The starting design was a nanobody modelled against a four-helix bundle copper-binding protein from Acetobacteraceae.

Target sequence: MSGEVQRRIRTCLECHRACLRAAVADLGRRDLEAAAPLARAILDCSQTCLIAADFITRMPSLSAELCAACAAACEACAEHCRRIAGDLPGMQECAEDCRRCADICRGTVPTGRSGGAVS

Starting nanobody: QVQLAETGGGLVQPGGARTLSCAASESIFNRGYQGWYRQAPGKPRELVAEISKNDSAIYGDSLKGRFTISRDNAANTVNLQMNNLAPEDTALYYCNADLFEGGRSKDYWGQGTQVTVSS

Predicted starting complex, target first:
Amino acid sequence: MSGEVQRRIRTCLECHRACLRAAVADLGRRDLEAAAPLARAILDCSQTCLIAADFITRMPSLSAELCAACAAACEACAEHCRRIAGDLPGMQECAEDCRRCADICRGTVPTGRSGGAVS
Amino acid sequence: QVQLAETGGGLVQPGGARTLSCAASESIFNRGYQGWYRQAPGKPRELVAEISKNDSAIYGDSLKGRFTISRDNAANTVNLQMNNLAPEDTALYYCNADLFEGGRSKDYWGQGTQVTVSS
Repeated sequence: MSGEVQRRIRTCLECHRACLRAAVADLGRRDLEAAAPLARAILDCSQTCLIAADFITRMPSLSAELCAACAAACEACAEHCRRIAGDLPGMQECAEDCRRCADICRGTVPTGRSGGAVS
Repeated sequence: QVQLAETGGGLVQPGGARTLSCAASESIFNRGYQGWYRQAPGKPRELVAEISKNDSAIYGDSLKGRFTISRDNAANTVNLQMNNLAPEDTALYYCNADLFEGGRSKDYWGQGTQVTVSS
């Protein structure tokens, strides 16, 4: 298994873990009605990351489409977590891990890497 | 600005062992990924090892289980234990940190330390 494939799997699993921890932290808040849209975004990202990791492990060629969907879910989740991260440290970790997962999934673009900052 | 400094390079006999160390100018272990890359003359730079903030490690394809990455957070160092070295391991070894800054991953690199395995 190549180092790039290993990194994609690890990033997806760490994003999944961070999302689950964020979802639990969000449930600890007393205002569940206001938290429901955020919880849905976090759990959707968590589920897609877990599925992506599973597919990449078994069938890397089929996983490219799923990784693109995972990247989109991760971006949405990261934005939600970022908006409330100042109040909850677990949300900051979730936002960062989701953003990193989105970026690494998009790294299937020939030039996509952290060194390619916007000019 | 984070600064990375490699130590531990030099000449090694085939079958020998060596530990590389990468010191960071500040604590960065919870801000992203840290790792080692290498570049032999005339070859592209390749992943050797990378460790996440959760101590999850990945390794390059060509290492055959001979290398181990570890982190000492109190010392702000990331170490690469290299065992059973062969002439093919001769390369310039670079320390890397992939830190999340401004909503984006950003790479930091050391100057590199040469490891030469005499045949």

Residues are numbered sequentially along each chain, not by an antibody scheme. The nanobody's CDR2 lay along the target helix bearing Q6, R7, R10 and E14, while CDR3 reached the target's E96, R99 and R100 on another helix and R113 in a loop. Y33, in CDR1, spanned the two helices. All structures and rankings here were computed, and none of the predicted binding has been checked by experiment.

## Variant 1: N30→R, S56→T and F100→Y

N30 in CDR1 had no lasting target contact. S56 in CDR2 rested against target R10 and formed a backbone hydrogen bond with it, and F100 in CDR3 lay against target E96 and R99. The variant ranked better than the start, and all three substitutions were carried forward.

T56 kept the serine's contacts and added a hydrogen bond to target E14. Y100 stayed against target E96, and R30 grazed target E93. The added bond may have helped, but no single substitution can be credited.

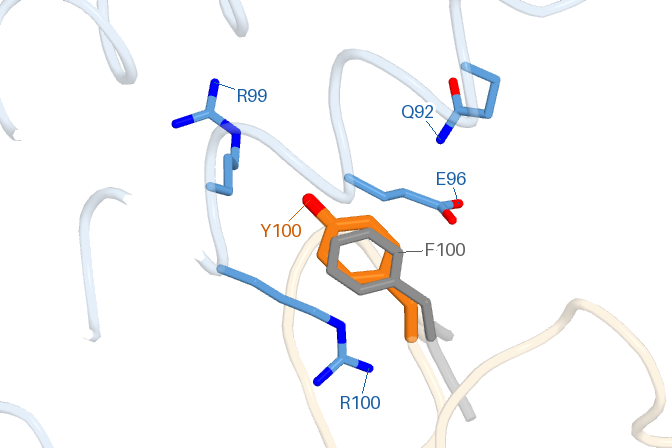
F100→Y is shown with the old side chain in gray, the new one in orange, and target Q92, E96, R99 and R100 in blue. The close-ups each come from a single predicted structure, whose polar contacts are dashed; some don't hold up in repeat predictions, and the text doesn't count them.

## Variant 2: R31→K, N96→D and Y100→H

In the binder, R31 of CDR1 had no regular partner, N96 of CDR3 brushed target R113, and Y100 leaned on target E96. The calculation strongly disfavored this combination relative to the best design so far. The nanobody could no longer be placed reliably, so the damage could not be traced to any one change.

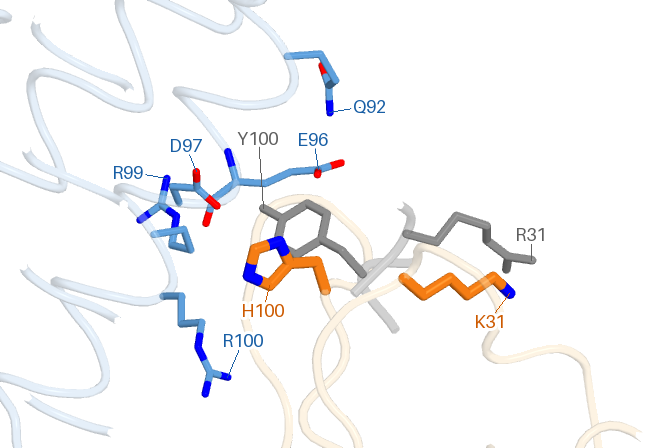
Y100→H and R31→K appear with target E96, D97, R99 and R100.

## Variant 3: I51→Q

I51 in CDR2 made only glancing contact with target R10. With glutamine there, the design ranked worse. Q51 touched R10 just as lightly, while framework L47 lost its contact with target G3. The hydrophobic isoleucine may support the nanobody's own structure in a way that a polar amide cannot.

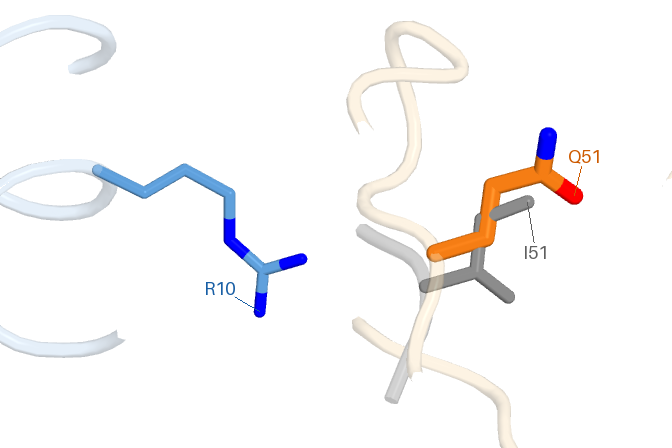
I51→Q is shown beside target R10.

## Variant 4: Y33→F

The binder's Y33 sat against target R10 and R100 and hydrogen-bonded to target E14. Phenylalanine, which keeps the ring without the hydroxyl, ranked far worse. No dependable binding arrangement emerged. Losing the bond to E14 may have mattered in this sequence background, but so uncertain a model could not establish that the hydroxyl was essential.

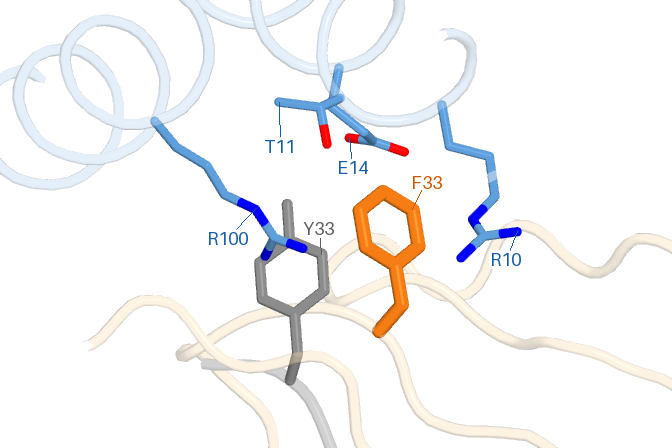
Y33→F is drawn among target R10, T11, E14 and R100.

## Variant 5: G32→H, Y33→K and Y100→M

G32 in CDR1 had no persistent contact, its neighbour Y33 engaged target R10, E14 and R100, and Y100 met target E96. Together the substitutions were heavily disfavored, and the complex was left poorly defined. A lysine between two target arginines would plausibly be repelled, although the other changes could also have contributed.

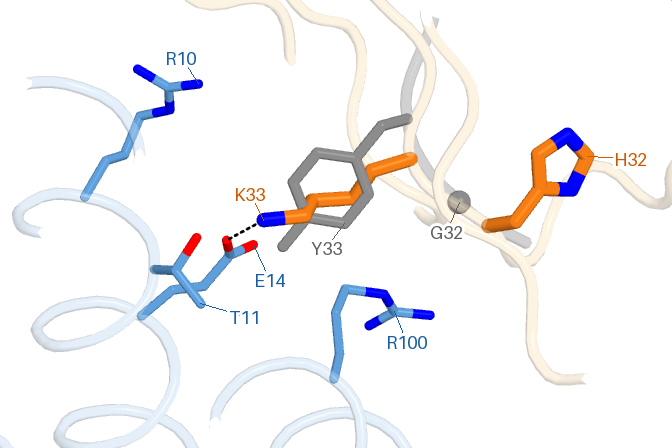
Y33→K and G32→H are shown with target R10, T11, E14 and R100.

## Variant 6: Y100→N

Here the binder's Y100, which rested on target E96, was changed alone. The result ranked far below the best design so far and gave no trustworthy placement. A short amide probably could not supply the broad contact surface of an aromatic ring.

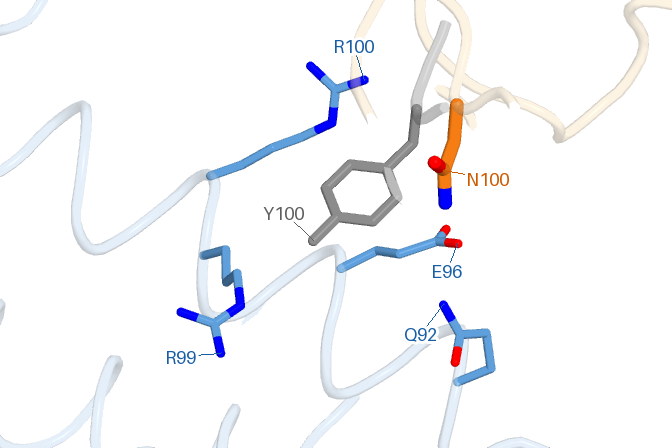
Y100→N is laid onto the earlier design's pose, near target Q92, E96, R99 and R100.

## Variant 7: Y33→G, I51→L and K53→R

Y33 touched target R10, E14 and R100, and I51 skimmed R10. K53 in CDR2 lay against target E93 and formed salt bridges with target E96 and D97. This set ranked far worse, with no clear position for the nanobody. Because leucine and arginine preserve the character of the residues they replaced, removal of the ring was the likeliest cause, though it was not isolated.

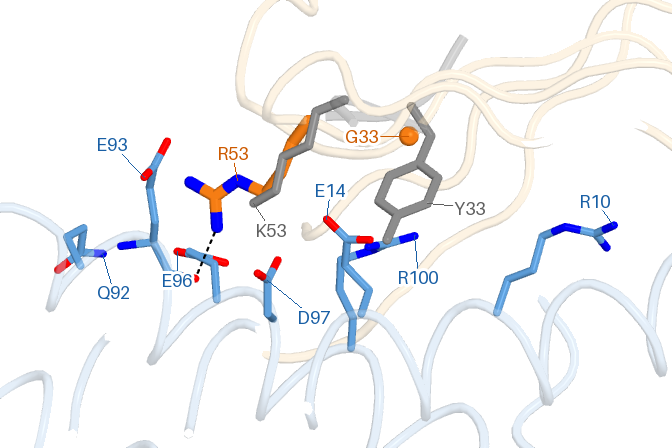
K53→R and Y33→G appear with target R10, E14, E93, E96, D97 and R100.

## Variant 8: I51→T, S52→T and D107→N

In CDR2, I51 lightly touched target R10, while S52 pressed against it and hydrogen-bonded to target E14. D107 in CDR3 formed a salt bridge with target R113. The calculation disfavored the variant by a wide margin.

T51 and T52 kept the old contacts, with T52 also pressing on E14, but N107 lost the salt bridge and the nanobody shifted. Its Y33 traded a hydrogen bond with target E14 for one with T11, and framework Y37 let go of target R7 and R113. New links from binder R31 to target E96 and binder N54 to target E14 did not compensate. The lost charge, added bulk at 52 or polarity at 51 could each have been responsible.

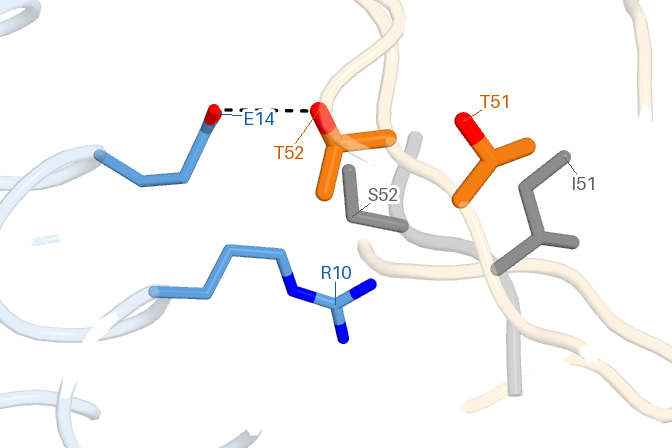
S52→T and I51→T are shown next to target R10 and E14.

## Variant 9: S105→R

S105 in CDR3 hydrogen-bonded to target R100. Arginine was favored by the calculation and became part of the best design so far.

R105 reached the target's loop, lying against P110 and hydrogen-bonding to its backbone, and binder Y100 gained contact with target R100. These gains apparently outweighed the cost of bringing a positive charge near target R113.

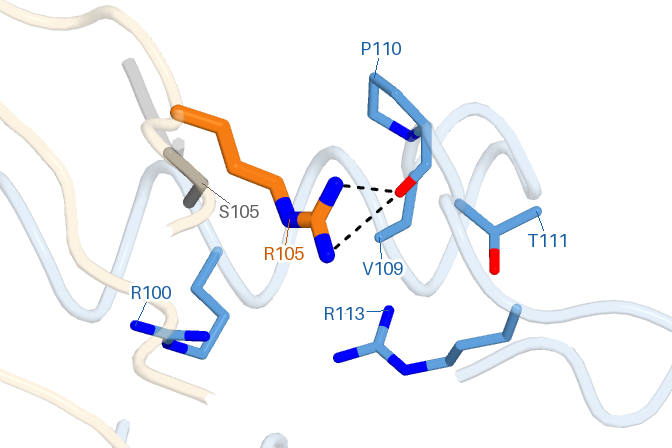
S105→R is drawn with target R100, V109, P110, T111 and R113.

## Variant 10: E50→V, I58→F and G103→R

E50 in CDR2 formed salt bridges with target R7, R10 and R113, plus a backbone hydrogen bond with R10. I58, also in CDR2, covered target Q6, R7 and R10, and G103 in CDR3 grazed target R82 and R99. The variant ranked far worse, and its orientation on the target was unresolved. Taking an acid away from a cluster of arginines was probably costly, but crowding by F58 or repulsion of R103 could not be excluded.

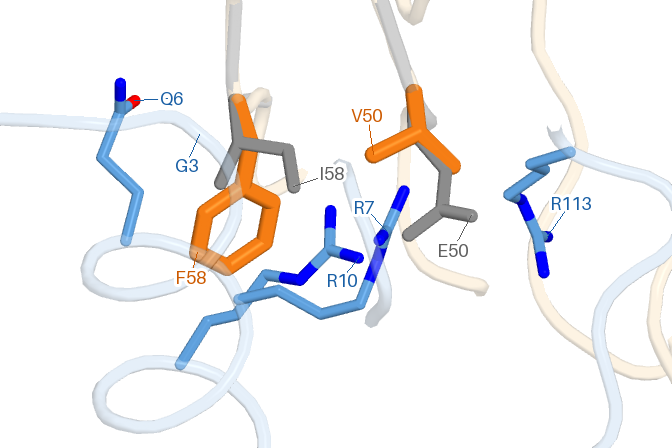
I58→F and E50→V are laid onto the earlier design's pose, with target G3, Q6, R7, R10 and R113.

## Variant 11: N54→Y

N54 in CDR2 rested against target E14. Tyrosine left the ranking essentially unchanged and was not kept. Y54 touched both E14 and D97 of the target and hydrogen-bonded to the latter, showing that extra contacts need not improve a predicted interface.

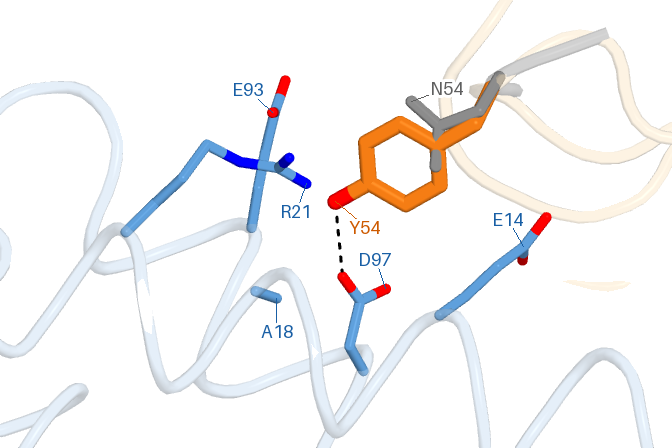
N54→Y appears with target E14, A18, R21, E93 and D97.

## Variant 12: Q34→M

Q34 in CDR1 had no sustained contact with the target. The methionine variant ranked better and was carried forward. M34 did not engage the target either, so contacts do not explain the gain. One possibility is that it improved the nanobody's internal packing next to Y33.

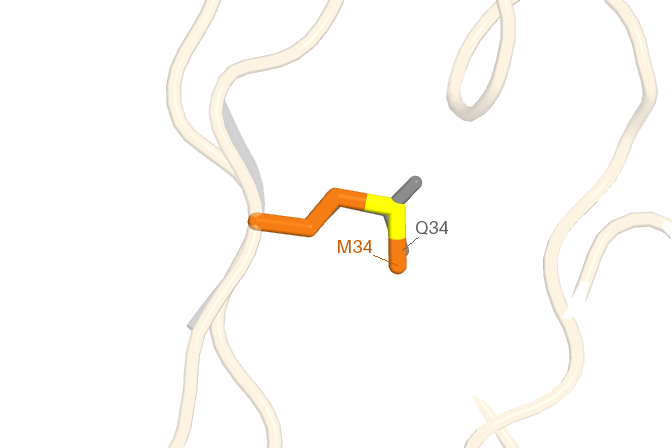
Q34→M is shown with no target residue close enough to draw.

## Variant 13: S52→E

The binder's S52 sat against target R10 and hydrogen-bonded to target E14. Glutamate was strongly disfavored, and the prediction failed to settle on a complex. The longer side chain probably crowded this spot while bringing a negative charge up to E14.

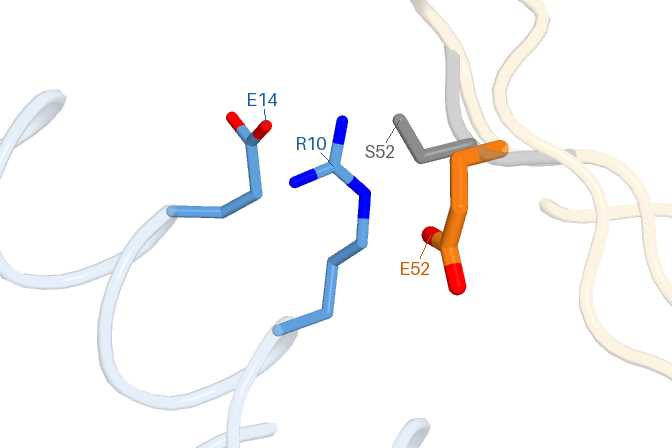
S52→E is drawn beside target R10 and E14.

## Variant 14: Y33→F

This substitution recurred in a binder now carrying R105 and M34, where Y33 still contacted target R10 and R100 and hydrogen-bonded to E14. It ranked about level with the best design so far, and tyrosine stayed.

F33 lost the hydrogen bond but remained against both arginines, whose flat, charged ends suit an aromatic ring. The contrast with variant 4 suggests that the intervening substitutions made the hydroxyl dispensable. A result in one background may not hold in another.

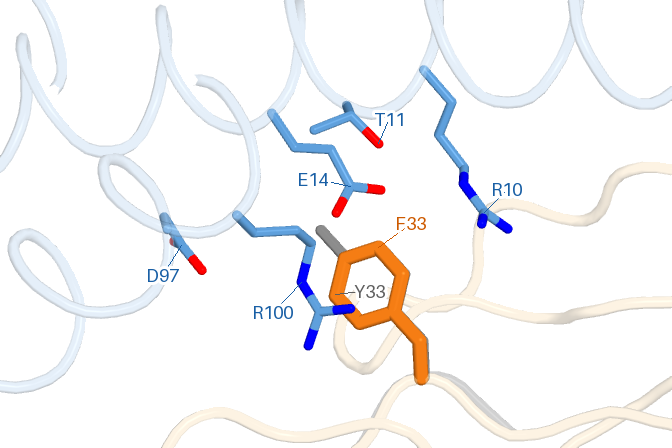
Y33→F is shown with target R10, T11, E14, D97 and R100.

## Variant 15: Y59→F

Y59 in CDR2 made a backbone hydrogen bond with target Q6. The calculation had no real preference between the two rings, and the substitution was not adopted. F59 made the same bond, which evidently did not depend on the hydroxyl.

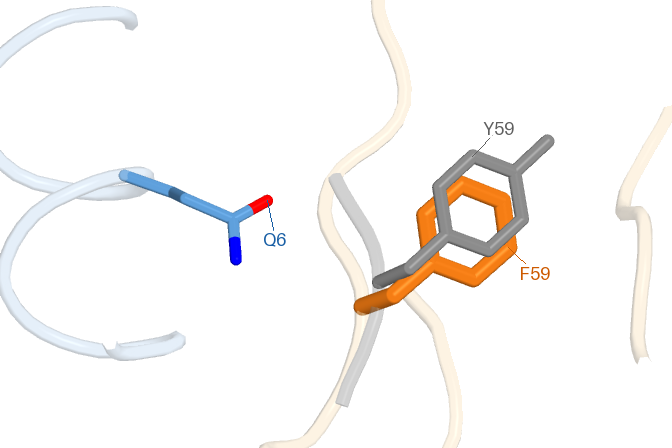
Y59→F appears next to target Q6.

## Variant 16: Y100→S

By now the binder's Y100 lay across target E96, R99, R100 and D103 and hydrogen-bonded to D103. Serine ranked worse.

S100 made only a hydrogen bond to target R99, and the nanobody moved. Binder D98 switched its salt bridge from target R100 to R99, and binder Y59 lost its bond to target Q6. Target R100 gained a backbone hydrogen bond with binder R31 but came near the like charge of binder K53. As with asparagine, a small side chain seemed unable to hold the nanobody as the ring had.

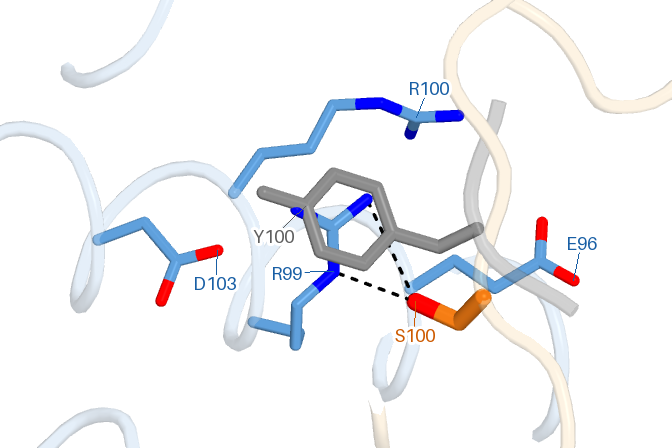
Y100→S is drawn with target E96, R99, R100 and D103.

## Variant 17: E50→D

The binder's E50 formed salt bridges with target R7 and R10, and also met R10 through packing and a backbone hydrogen bond. The shorter acid ranked about the same and was not retained. D50 preserved the salt bridges and backbone bond but not the packing, and binder K53 lost a salt bridge to target E93. Charge appeared to matter more here than length.

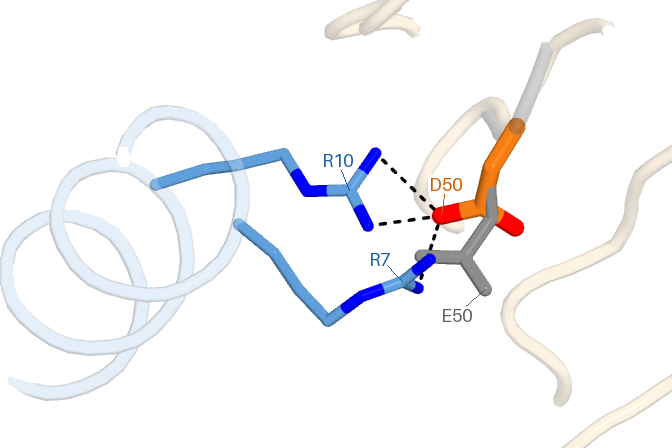
E50→D is shown with target R7 and R10.

## Variant 18: D98→E

D98 in CDR3 held target R100 through a salt bridge and a backbone hydrogen bond. Glutamate was neither favored nor disfavored, so aspartate remained. E98 exchanged the backbone bond for packing against R100 and kept the salt bridge, which probably explains the tolerance.

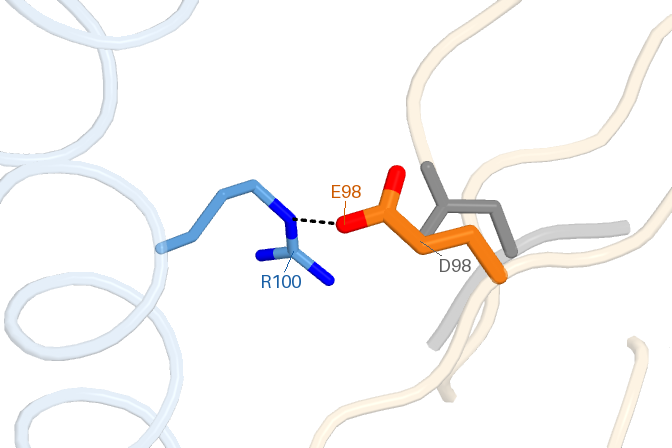
D98→E appears beside target R100.

## The final design and what the target wants

The overall best was variant 12, carrying N30→R, Q34→M, S56→T, F100→Y and S105→R. It ranked far better than the start, and its interface was predicted with confidence.

Final nanobody: QVQLAETGGGLVQPGGARTLSCAASESIFRRGYMGWYRQAPGKPRELVAEISKNDTAIYGDSLKGRFTISRDNAANTVNLQMNNLAPEDTALYYCNADLYEGGRRKDYWGQGTQVTVSS

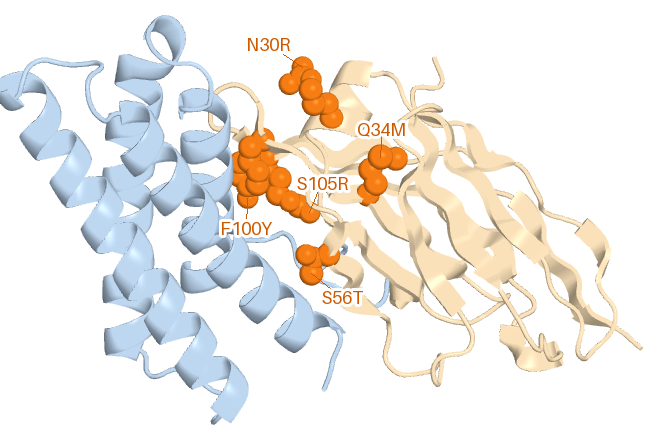
The whole final complex is shown with the target in pale blue, the binder in pale orange, and the side chains that differ from the start as orange spheres.

The predictions favored a binder that answered the target's charges. Acids at binder positions 50, 98 and 107 paired with target R7 and R10, R100, and R113 respectively, and either acid served at 50 and 98. The binder's basic R31 and K53 met the target's acidic patch of E93, E96 and D97.

They also favored aromatic rings at binder positions 33 and 100, lying against target arginines, and small hydroxyl residues at 52 and 56, hydrogen-bonding to target E14, with binder I58 covering the same helix. Methionine at 34 and arginine at 105 each improved the ranking, although neither was among the final model's main contacts.

The changes to avoid, by these calculations, were a small polar residue at 100, glutamate at 52 and glutamine at 51. Removing the ring at 33 or the acid at 50 or 107 also looked risky, though those losses were only seen alongside other substitutions.